Interviewer: The target is the iron-sulfur cluster assembly accessory protein from Hyphomicrobiales: MNFTITPAAEKFVRLMLRADGGATSGFRLAVTPGGCSGLSADIAVLPAPSAGDAIVERNGVRFFLPAESRLLLDGVTIDFADTPAQTGLVFRDPKARSCSSHG

The starting binder is a nanobody, numbered sequentially along its chain: DVQLVESGGGLVQPGGSLRLSCAASGFTFRTSAMGWFRQAPGKEREFIGAIGLVIDRTYYADSEQGRFTISRDNSKNTLYLQMNSLRPEDTAVYYCAKVKRVPYRATDPEDYGYWGQGTLVTVSS

Predicted structure:
Amino acid sequence: MNFTITPAAEKFVRLMLRADGGATSGFRLAVTPGGCSGLSADIAVLPAPSAGDAIVERNGVRFFLPAESRLLLDGVTIDFADTPAQTGLVFRDPKARSCSSHG
Amino acid sequence: DVQLVESGGGLVQPGGSLRLSCAASGFTFRTSAMGWFRQAPGKEREFIGAIGLVIDRTYYADSEQGRFTISRDNSKNTLYLQMNSLRPEDTAVYYCAKVKRVPYRATDPEDYGYWGQGTLVTVSS
Repeated sequence: MNFTITPAAEKFVRLMLRADGGATSGFRLAVTPGGCSGLSADIAVLPAPSAGDAIVERNGVRFFLPAESRLLLDGVTIDFADTPAQTGLVFRDPKARSCSSHG
Repeated sequence: DVQLVESGGGLVQPGGSLRLSCAASGFTFRTSAMGWFRQAPGKEREFIGAIGLVIDRTYYADSEQGRFTISRDNSKNTLYLQMNSLRPEDTAVYYCAKVKRVPYRATDPEDYGYWGQGTLVTVSS
């Protein structure tokens, strides 16, 4: 799988890791489909991966990714938003054109 | 296991003040987005205010007009709601809640995955 993380999202994840993480900690992303709203995720800082997680590094940030998350994140850009309508990590998925029915 | 336990509810006279507490466990408290909601009898659950994921940025419903303040104490894993100038229409069960998923909308109870049992606040002469 290949995914990209923007500088803004990386900064957020690093802040969470510093607030709660130890030397072996990683940022767990449990991603699920969201229909027209796009992908969403449960997020956590954990001291070790859960059973079945892969350890994936991007830009020096350690991620713990369940199998479904690894599939859903392929080709995705992880960005960050801080607006009233949308806060936290945002998953920009070029495959997710659900609200554009005729292309 | 995520647990949220509200306390501090009770009977208070109009114009009075009350501080609610939400004791939290089972998750990393300082990096979690949390909110306060209330539900009066026969009404839908109403957003009061929220506090953000990492930076303690707060957001309040316009209806509160500066009467309520959200804060947290990370050393005690406790979220607070300070309520001032209370009115009979503030009578409700008050709930704290934790955001589960990102991205989220702070005012939408469907974006909160974990809820406390509630604490009753009665504002009456």

Designer: All structures and outcomes here are computational predictions, not measurements.

Interviewer: The first trial changes the binder's threonine 28 to serine and tyrosine 104 to phenylalanine. Would you anticipate weaker binding?

Designer: No, comparable binding is predicted, so the starting design stays. Ser28 hydrogen-bonds to target Asp20, which threonine simply rests against. Phe104 keeps tyrosine's packing and backbone hydrogen bond with target Thr87, suggesting the hydroxyl adds little here.

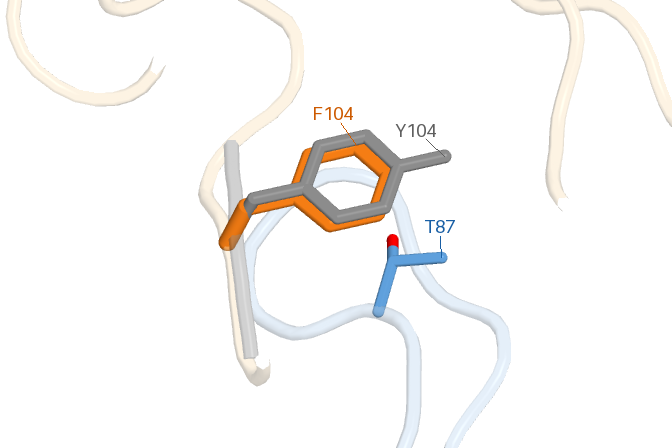
Tyrosine 104 to phenylalanine beside target Thr87, with the old side chain gray, the new one orange and the target blue. In every panel, a dashed line is a polar contact in that particular model; the text goes by what most predictions agree on, which may be fewer bonds.

Interviewer: True or false: threonine 28 to serine, alanine 33 to valine and glycine 52 to asparagine would boost affinity.

Designer: True, predicted affinity rises, making this the best design so far. Ser28 again bonds to target Asp20, and position 33 still has no steady contact. Unlike glycine, Asn52 hydrogen-bonds to the backbone of target Thr87. That may help, but packing also shifts, with binder Ile55, Val102 and Pro103 reaching target Phe12, Phe91 and Val90, respectively.

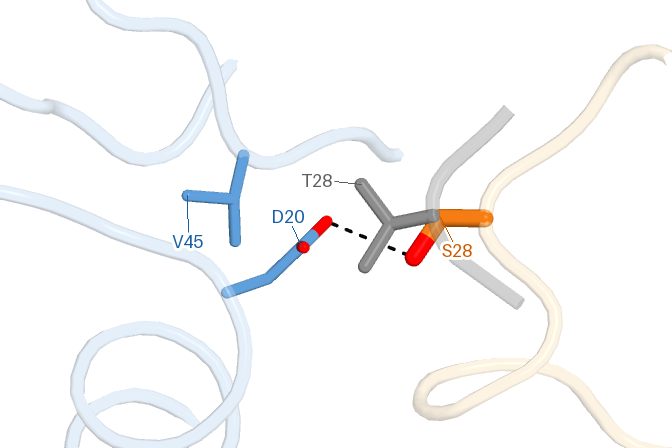
Threonine 28 to serine, with target Asp20 and Val45.

Interviewer: With asparagine 52 to leucine, arginine 101 to tyrosine and valine 102 to methionine, does that new design become less sticky?

Designer: Yes, far less sticky in the prediction, with no reliable bound arrangement. Arg101, in the binder's CDR3 loop, hydrogen-bonds to target Thr32 and Ser40. Tyrosine probably cannot reproduce that network, though the other mutations may share the blame.

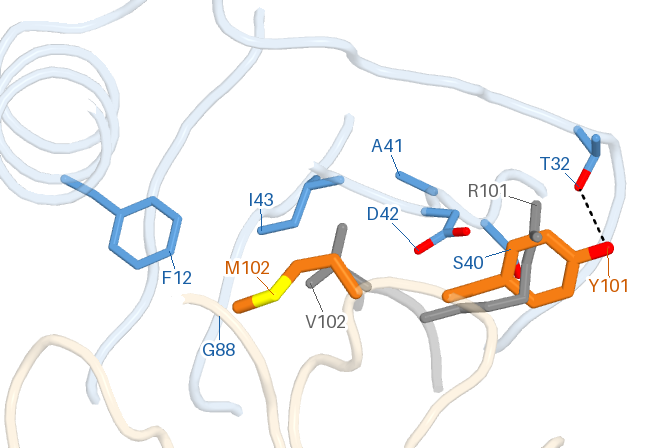
Valine 102 to methionine and arginine 101 to tyrosine, with target residues including Thr32, Ser40 and Ile43.

Interviewer: Assess whether valine 54 to leucine, proline 103 to valine and proline 109 to glutamate damage binding.

Designer: They do; predicted binding suffers greatly, and no dependable complex emerges. Val54 in CDR2 normally nestles against the target's helical Phe12, Leu15 and Met16, while Pro103 meets target Val90 and Phe91. Either hydrophobic fit may be disturbed. Pro109 has no lasting contact to lose.

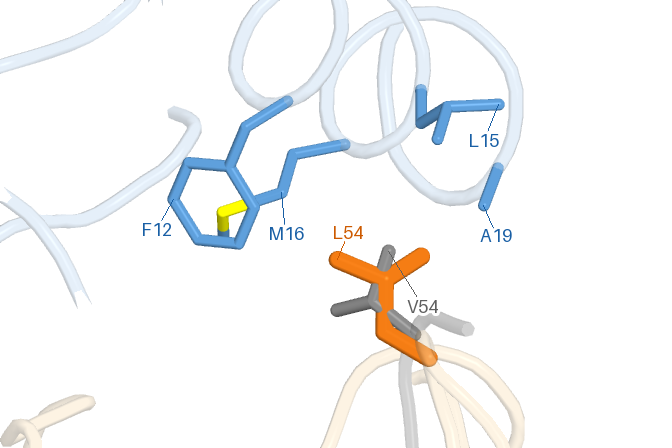
Valine 54 to leucine, with target Phe12, Leu15, Met16 and Ala19.

Interviewer: Can lysine 100 to asparagine, valine 102 to tryptophan and tyrosine 104 to leucine out-bind the best design so far?

Designer: No, the variant is predicted to fall short. Trp102 keeps the backbone bond to target Ala41 and reaches Phe12 but loses Phe91, perhaps because it is too bulky to sit like valine. Leu104 gives up target Gln86, while position 100 only grazes target Asp42 either way.

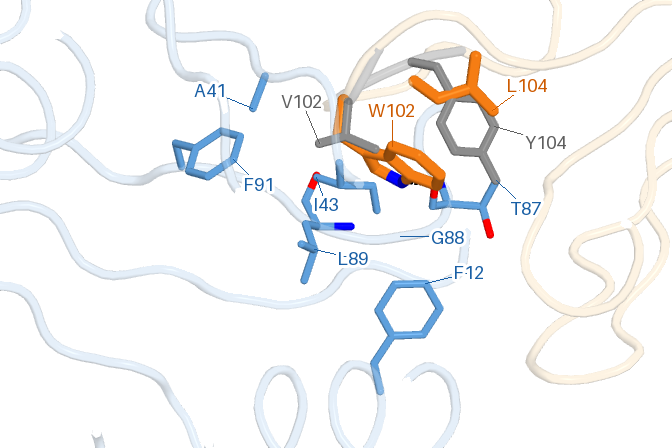
Valine 102 to tryptophan and tyrosine 104 to leucine, with target residues including Phe12, Thr87 and Phe91.

Interviewer: Would you anticipate weaker binding from threonine 31 to leucine with arginine 101 to histidine?

Designer: Yes, much weaker binding is expected, and the binder's placement becomes uncertain. Thr31 ordinarily lies against target Met16 and Asp20. Histidine is shorter than arginine and mostly neutral, so it plausibly misses the bonds to target Thr32 and Ser40.

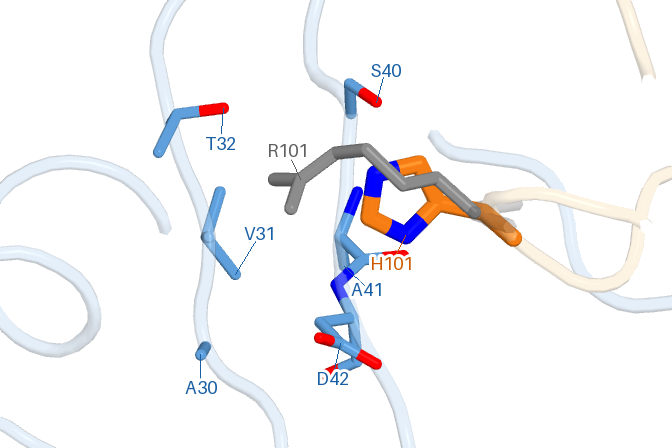
Arginine 101 to histidine, laid onto the earlier design's pose, with target Thr32, Ser40 and Asp42.

Interviewer: True or false: isoleucine 55 to leucine, tyrosine 59 to glutamate and arginine 105 to serine would raise affinity.

Designer: False; computed affinity goes down. Leu55 still touches target Phe12, and position 105 remains peripheral. Glu59 loses tyrosine's contact with target Pro84 and Ala85, so removing the ring from that loop is a plausible cause.

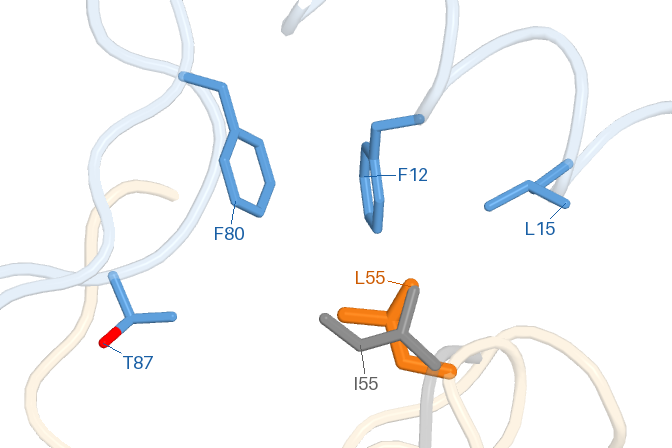
Isoleucine 55 to leucine, with target Phe12, Leu15, Phe80 and Thr87.

Interviewer: Is the binder less sticky with serine 28 to asparagine, asparagine 52 to leucine and valine 99 to isoleucine?

Designer: No, it is modelled as about equally sticky, so these are not kept. Asn28 preserves the bond to target Asp20, and position 99 stays off the interface. Leu52 trades a hydrogen bond for packing against target Phe12, Phe80 and Thr87, while binder Ile55 loses Phe12. Those changes may cancel.

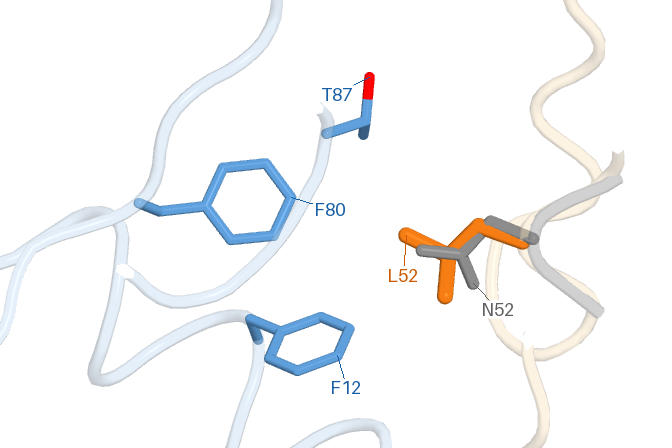
Asparagine 52 to leucine, with target Phe12, Phe80 and Thr87.

Interviewer: Assess whether valine 54 to alanine, valine 102 to serine and tyrosine 104 to leucine harm binding.

Designer: They do; modelled binding suffers badly. Ala54 no longer reaches target Leu15 or Met16, Ser102 loses target Leu89 and Phe91, and Leu104 loses target Gln86. Backbone bonds to target Ala41 and Thr87 are present, but apparently cannot make up for the missing hydrophobic contact.

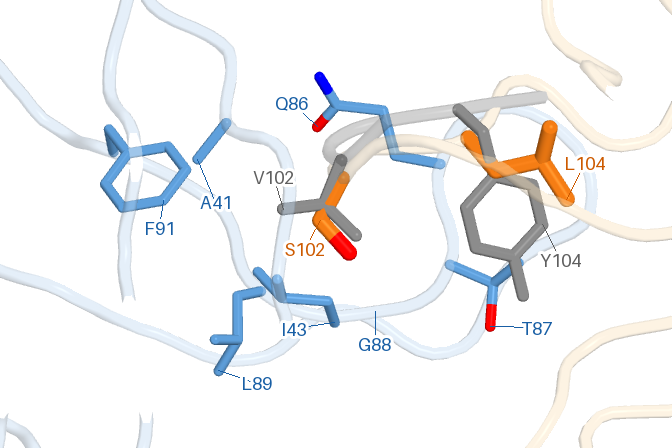
Valine 102 to serine and tyrosine 104 to leucine, with target residues including Ala41, Thr87 and Leu89.

Interviewer: Can asparagine 52 to arginine with alanine 106 to serine beat the best design so far?

Designer: No, its predicted binding falls short. Arg52 swaps the bond to target Thr87 for a salt bridge with Asp82, but binder Val54 and Ile55 both leave target Phe12. Ser106 also loses alanine's backbone bond to target Ala85. The new charge pair seems not to repay those losses.

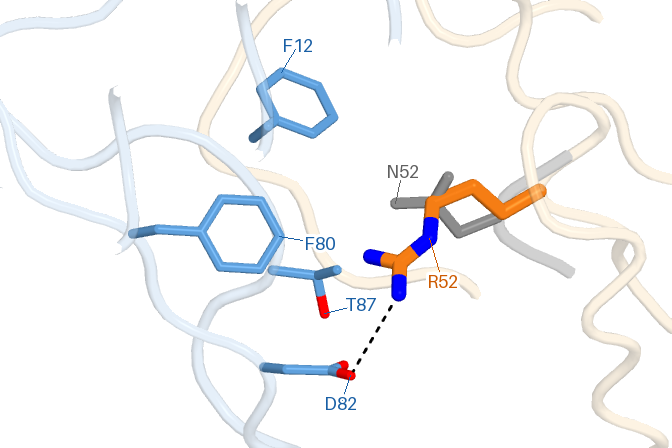
Asparagine 52 to arginine, with target Phe12, Phe80, Asp82 and Thr87.

Interviewer: Would you expect arginine 101 to leucine and proline 103 to isoleucine to weaken binding?

Designer: Yes, far weaker binding is predicted. Leu101 touches target Asp42, but its hydrocarbon side chain cannot hydrogen-bond to Thr32 or Ser40. Ile103 merely brushes target Leu89, abandoning Val90 and Phe91. Polar and hydrophobic contacts disappear together.

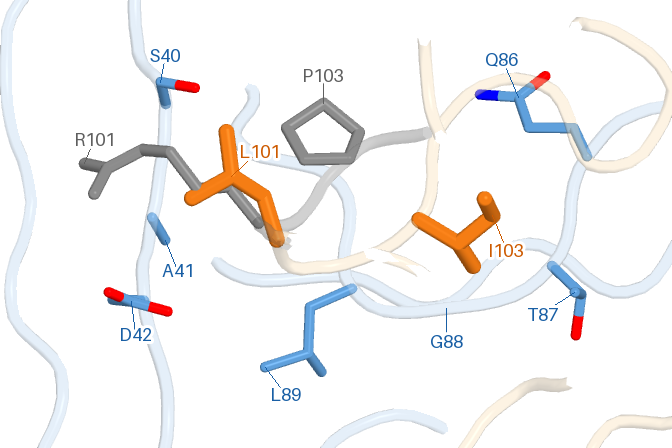
Arginine 101 to leucine and proline 103 to isoleucine, with target residues including Ser40, Asp42 and Leu89.

Interviewer: True or false: serine 28 to arginine, valine 54 to leucine and proline 103 to lysine would improve affinity.

Designer: False; predicted affinity drops sharply, leaving no trustworthy structure to inspect. Lysine might be unwelcome where proline meets the target's nonpolar Val90 and Phe91, and leucine might crowd the target helix. The fate of position 28's bond to target Asp20 is unknown.

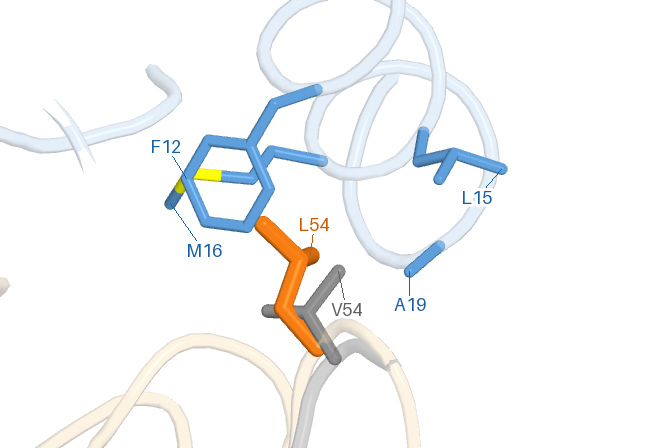
Valine 54 to leucine, laid onto the earlier design's pose, with target Phe12, Leu15 and Met16.

Interviewer: Do valine 54 to methionine and valine 102 to methionine make the binder less sticky?

Designer: Yes, less sticky by prediction. Met54 loses target Met16, while Met102 exchanges side-chain contact with target Phe91 for Phe12 and Gly88. Both stay hydrophobic, which suggests that valine's compact, branched shape matters at one or both sites.

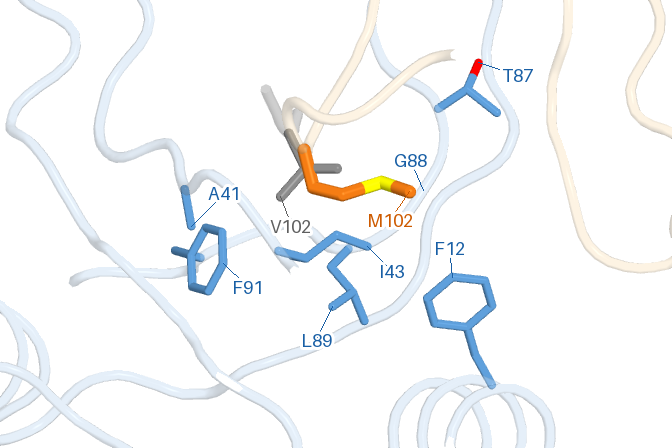
Valine 102 to methionine, with target residues including Phe12, Ile43, Leu89 and Phe91.

Interviewer: Assess whether serine 28 to asparagine, threonine 31 to tyrosine and proline 103 to valine impair binding.

Designer: They do; computed binding suffers severely, with no convincing placement. Asn28 appears in an earlier tie, so suspicion falls on the others. Tyrosine may be too large beside target Met16 and Asp20, and valine lacks the ring with which proline constrains the binder's loop.

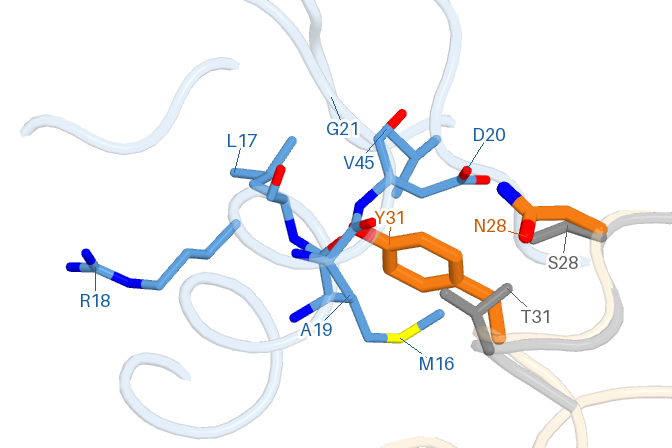
Threonine 31 to tyrosine and serine 28 to asparagine, laid onto the earlier design's pose, with target Met16, Ala19 and Asp20.

Interviewer: Can arginine 57 to proline, tyrosine 59 to serine and arginine 105 to threonine out-bind the best design so far?

Designer: No, they are predicted to fall far short. Pro57 forfeits the salt bridge to target Asp82, and Ser59 loses target Pro84 and Ala85. Thr105 gains a hydrogen bond to the backbone of target Ala85, apparently too little compensation.

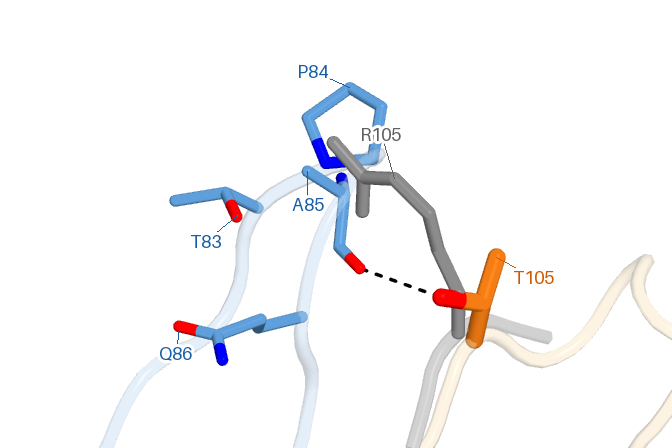
Arginine 105 to threonine, with target Thr83, Pro84, Ala85 and Gln86.

Interviewer: Would you anticipate weaker binding on changing arginines 57, 101 and 105 to tyrosine?

Designer: Yes, much weaker binding is expected, and the complex is too uncertain to read. Arg105 only skims the target, so the likelier costs are Arg57's salt bridge to target Asp82 and Arg101's hydrogen bonds to target Thr32 and Ser40.

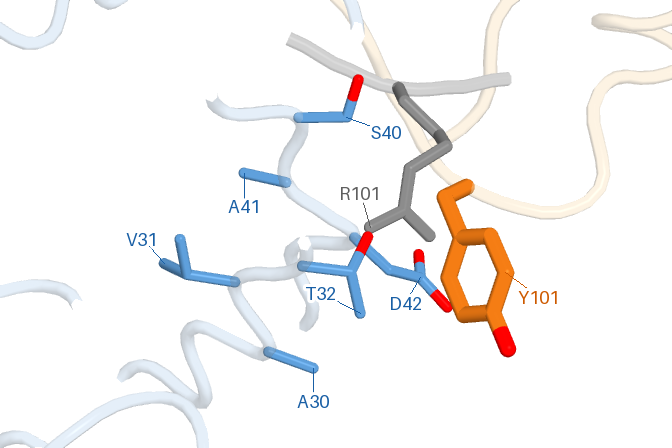
Arginine 101 to tyrosine, with target residues including Thr32, Ser40 and Asp42.

Interviewer: True or false: leucine 53 to valine and tyrosine 104 to phenylalanine would boost affinity.

Designer: True, modelled affinity goes up, and this becomes the best design so far. Position 53 has no steady contact before or after. Phe104 stays against target Thr87 but loses the hydrogen bonds to it and Gln86. The contacts do not explain the gain.

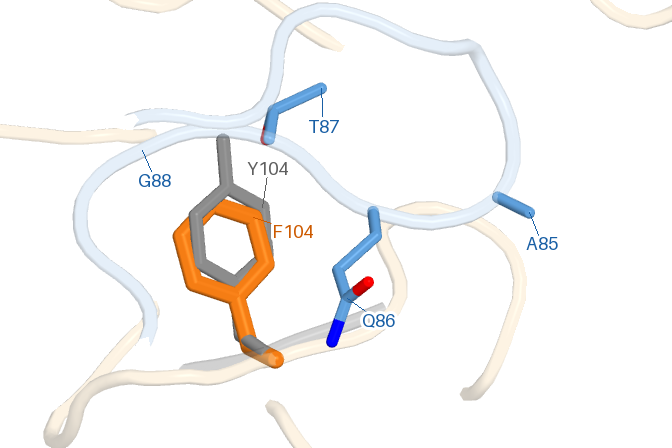
Tyrosine 104 to phenylalanine, with target Ala85, Gln86, Thr87 and Gly88.

Interviewer: With valine 99 to asparagine, alanine 106 to proline and threonine 107 to leucine added, is the binder less sticky?

Designer: No, it is predicted to be stickier, and the mutations are kept. Where alanine only grazes the target loop, Pro106 settles against its Pro84, Gln86 and Thr87, and may also stiffen CDR3. Position 99 remains out of contact and 107 marginal. Binder Val33 and Asn52 gain contacts with target Thr87, although Lys100 loses a salt bridge to target Asp42. Proline is a plausible contributor, but no variant isolates it.

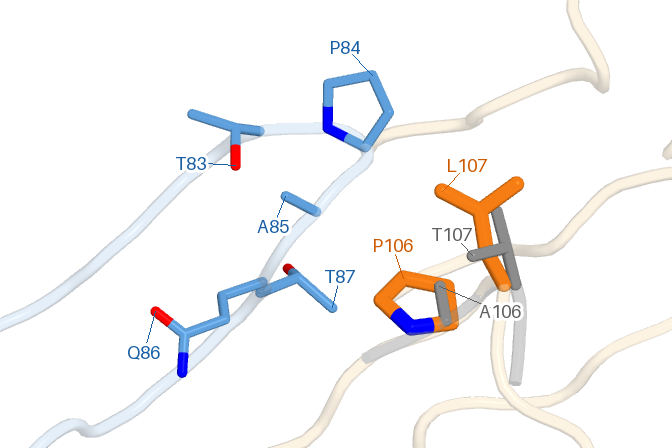
Alanine 106 to proline and threonine 107 to leucine, with target Thr83 through Thr87.

Interviewer: Which design is best overall?

Designer: That one, which is predicted to bind far better than the start, with a confidently modelled interface. It carries Ser28, Val33, Asn52, Val53, Asn99, Phe104, Pro106 and Leu107: DVQLVESGGGLVQPGGSLRLSCAASGFSFRTSVMGWFRQAPGKEREFIGAINVVIDRTYYADSEQGRFTISRDNSKNTLYLQMNSLRPEDTAVYYCAKNKRVPFRPLDPEDYGYWGQGTLVTVSS

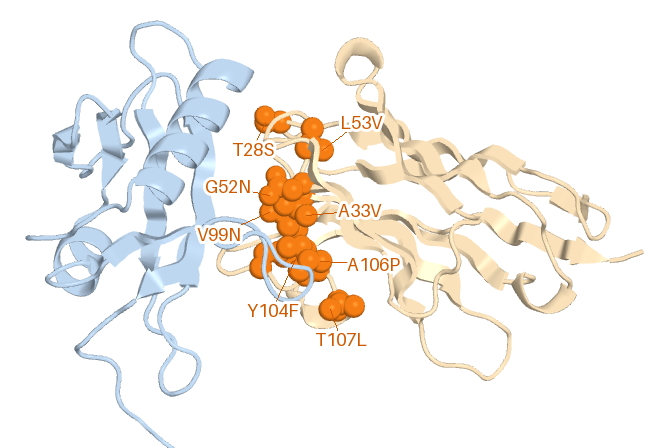
The final complex, with the target pale blue, the binder pale orange and side chains that differ from the start as orange spheres.

Interviewer: What does this target want from a binder?

Designer: In CDR3, the predictions favor arginine at 101, bonding to target Thr32 and Ser40 and pairing with Asp42. They favor compact valine at 102, against target Ile43, Leu89 and Phe91 with its backbone bonded to Ala41, and proline at 103, against target Val90 and Phe91.

Along the target helix, they favor modest side chains: binder Val54 against Phe12, Leu15 and Met16, and binder Thr31 beside Met16 and Asp20. For the target loop from Asp82 to Thr87, they favor a positive charge at binder position 57, aromatic rings at 59 and 104, and proline at 106. Positions 28 and 52 look more tolerant, with serine and asparagine supplying hydrogen bonds in the best design.

The predictions argue against replacing binder Arg101 or Pro103, enlarging or shrinking Val54 and Val102, adding bulk at 31, or gaining a polar contact at the expense of hydrophobic packing. Because every trial combines mutations, these preferences for individual positions remain inferences.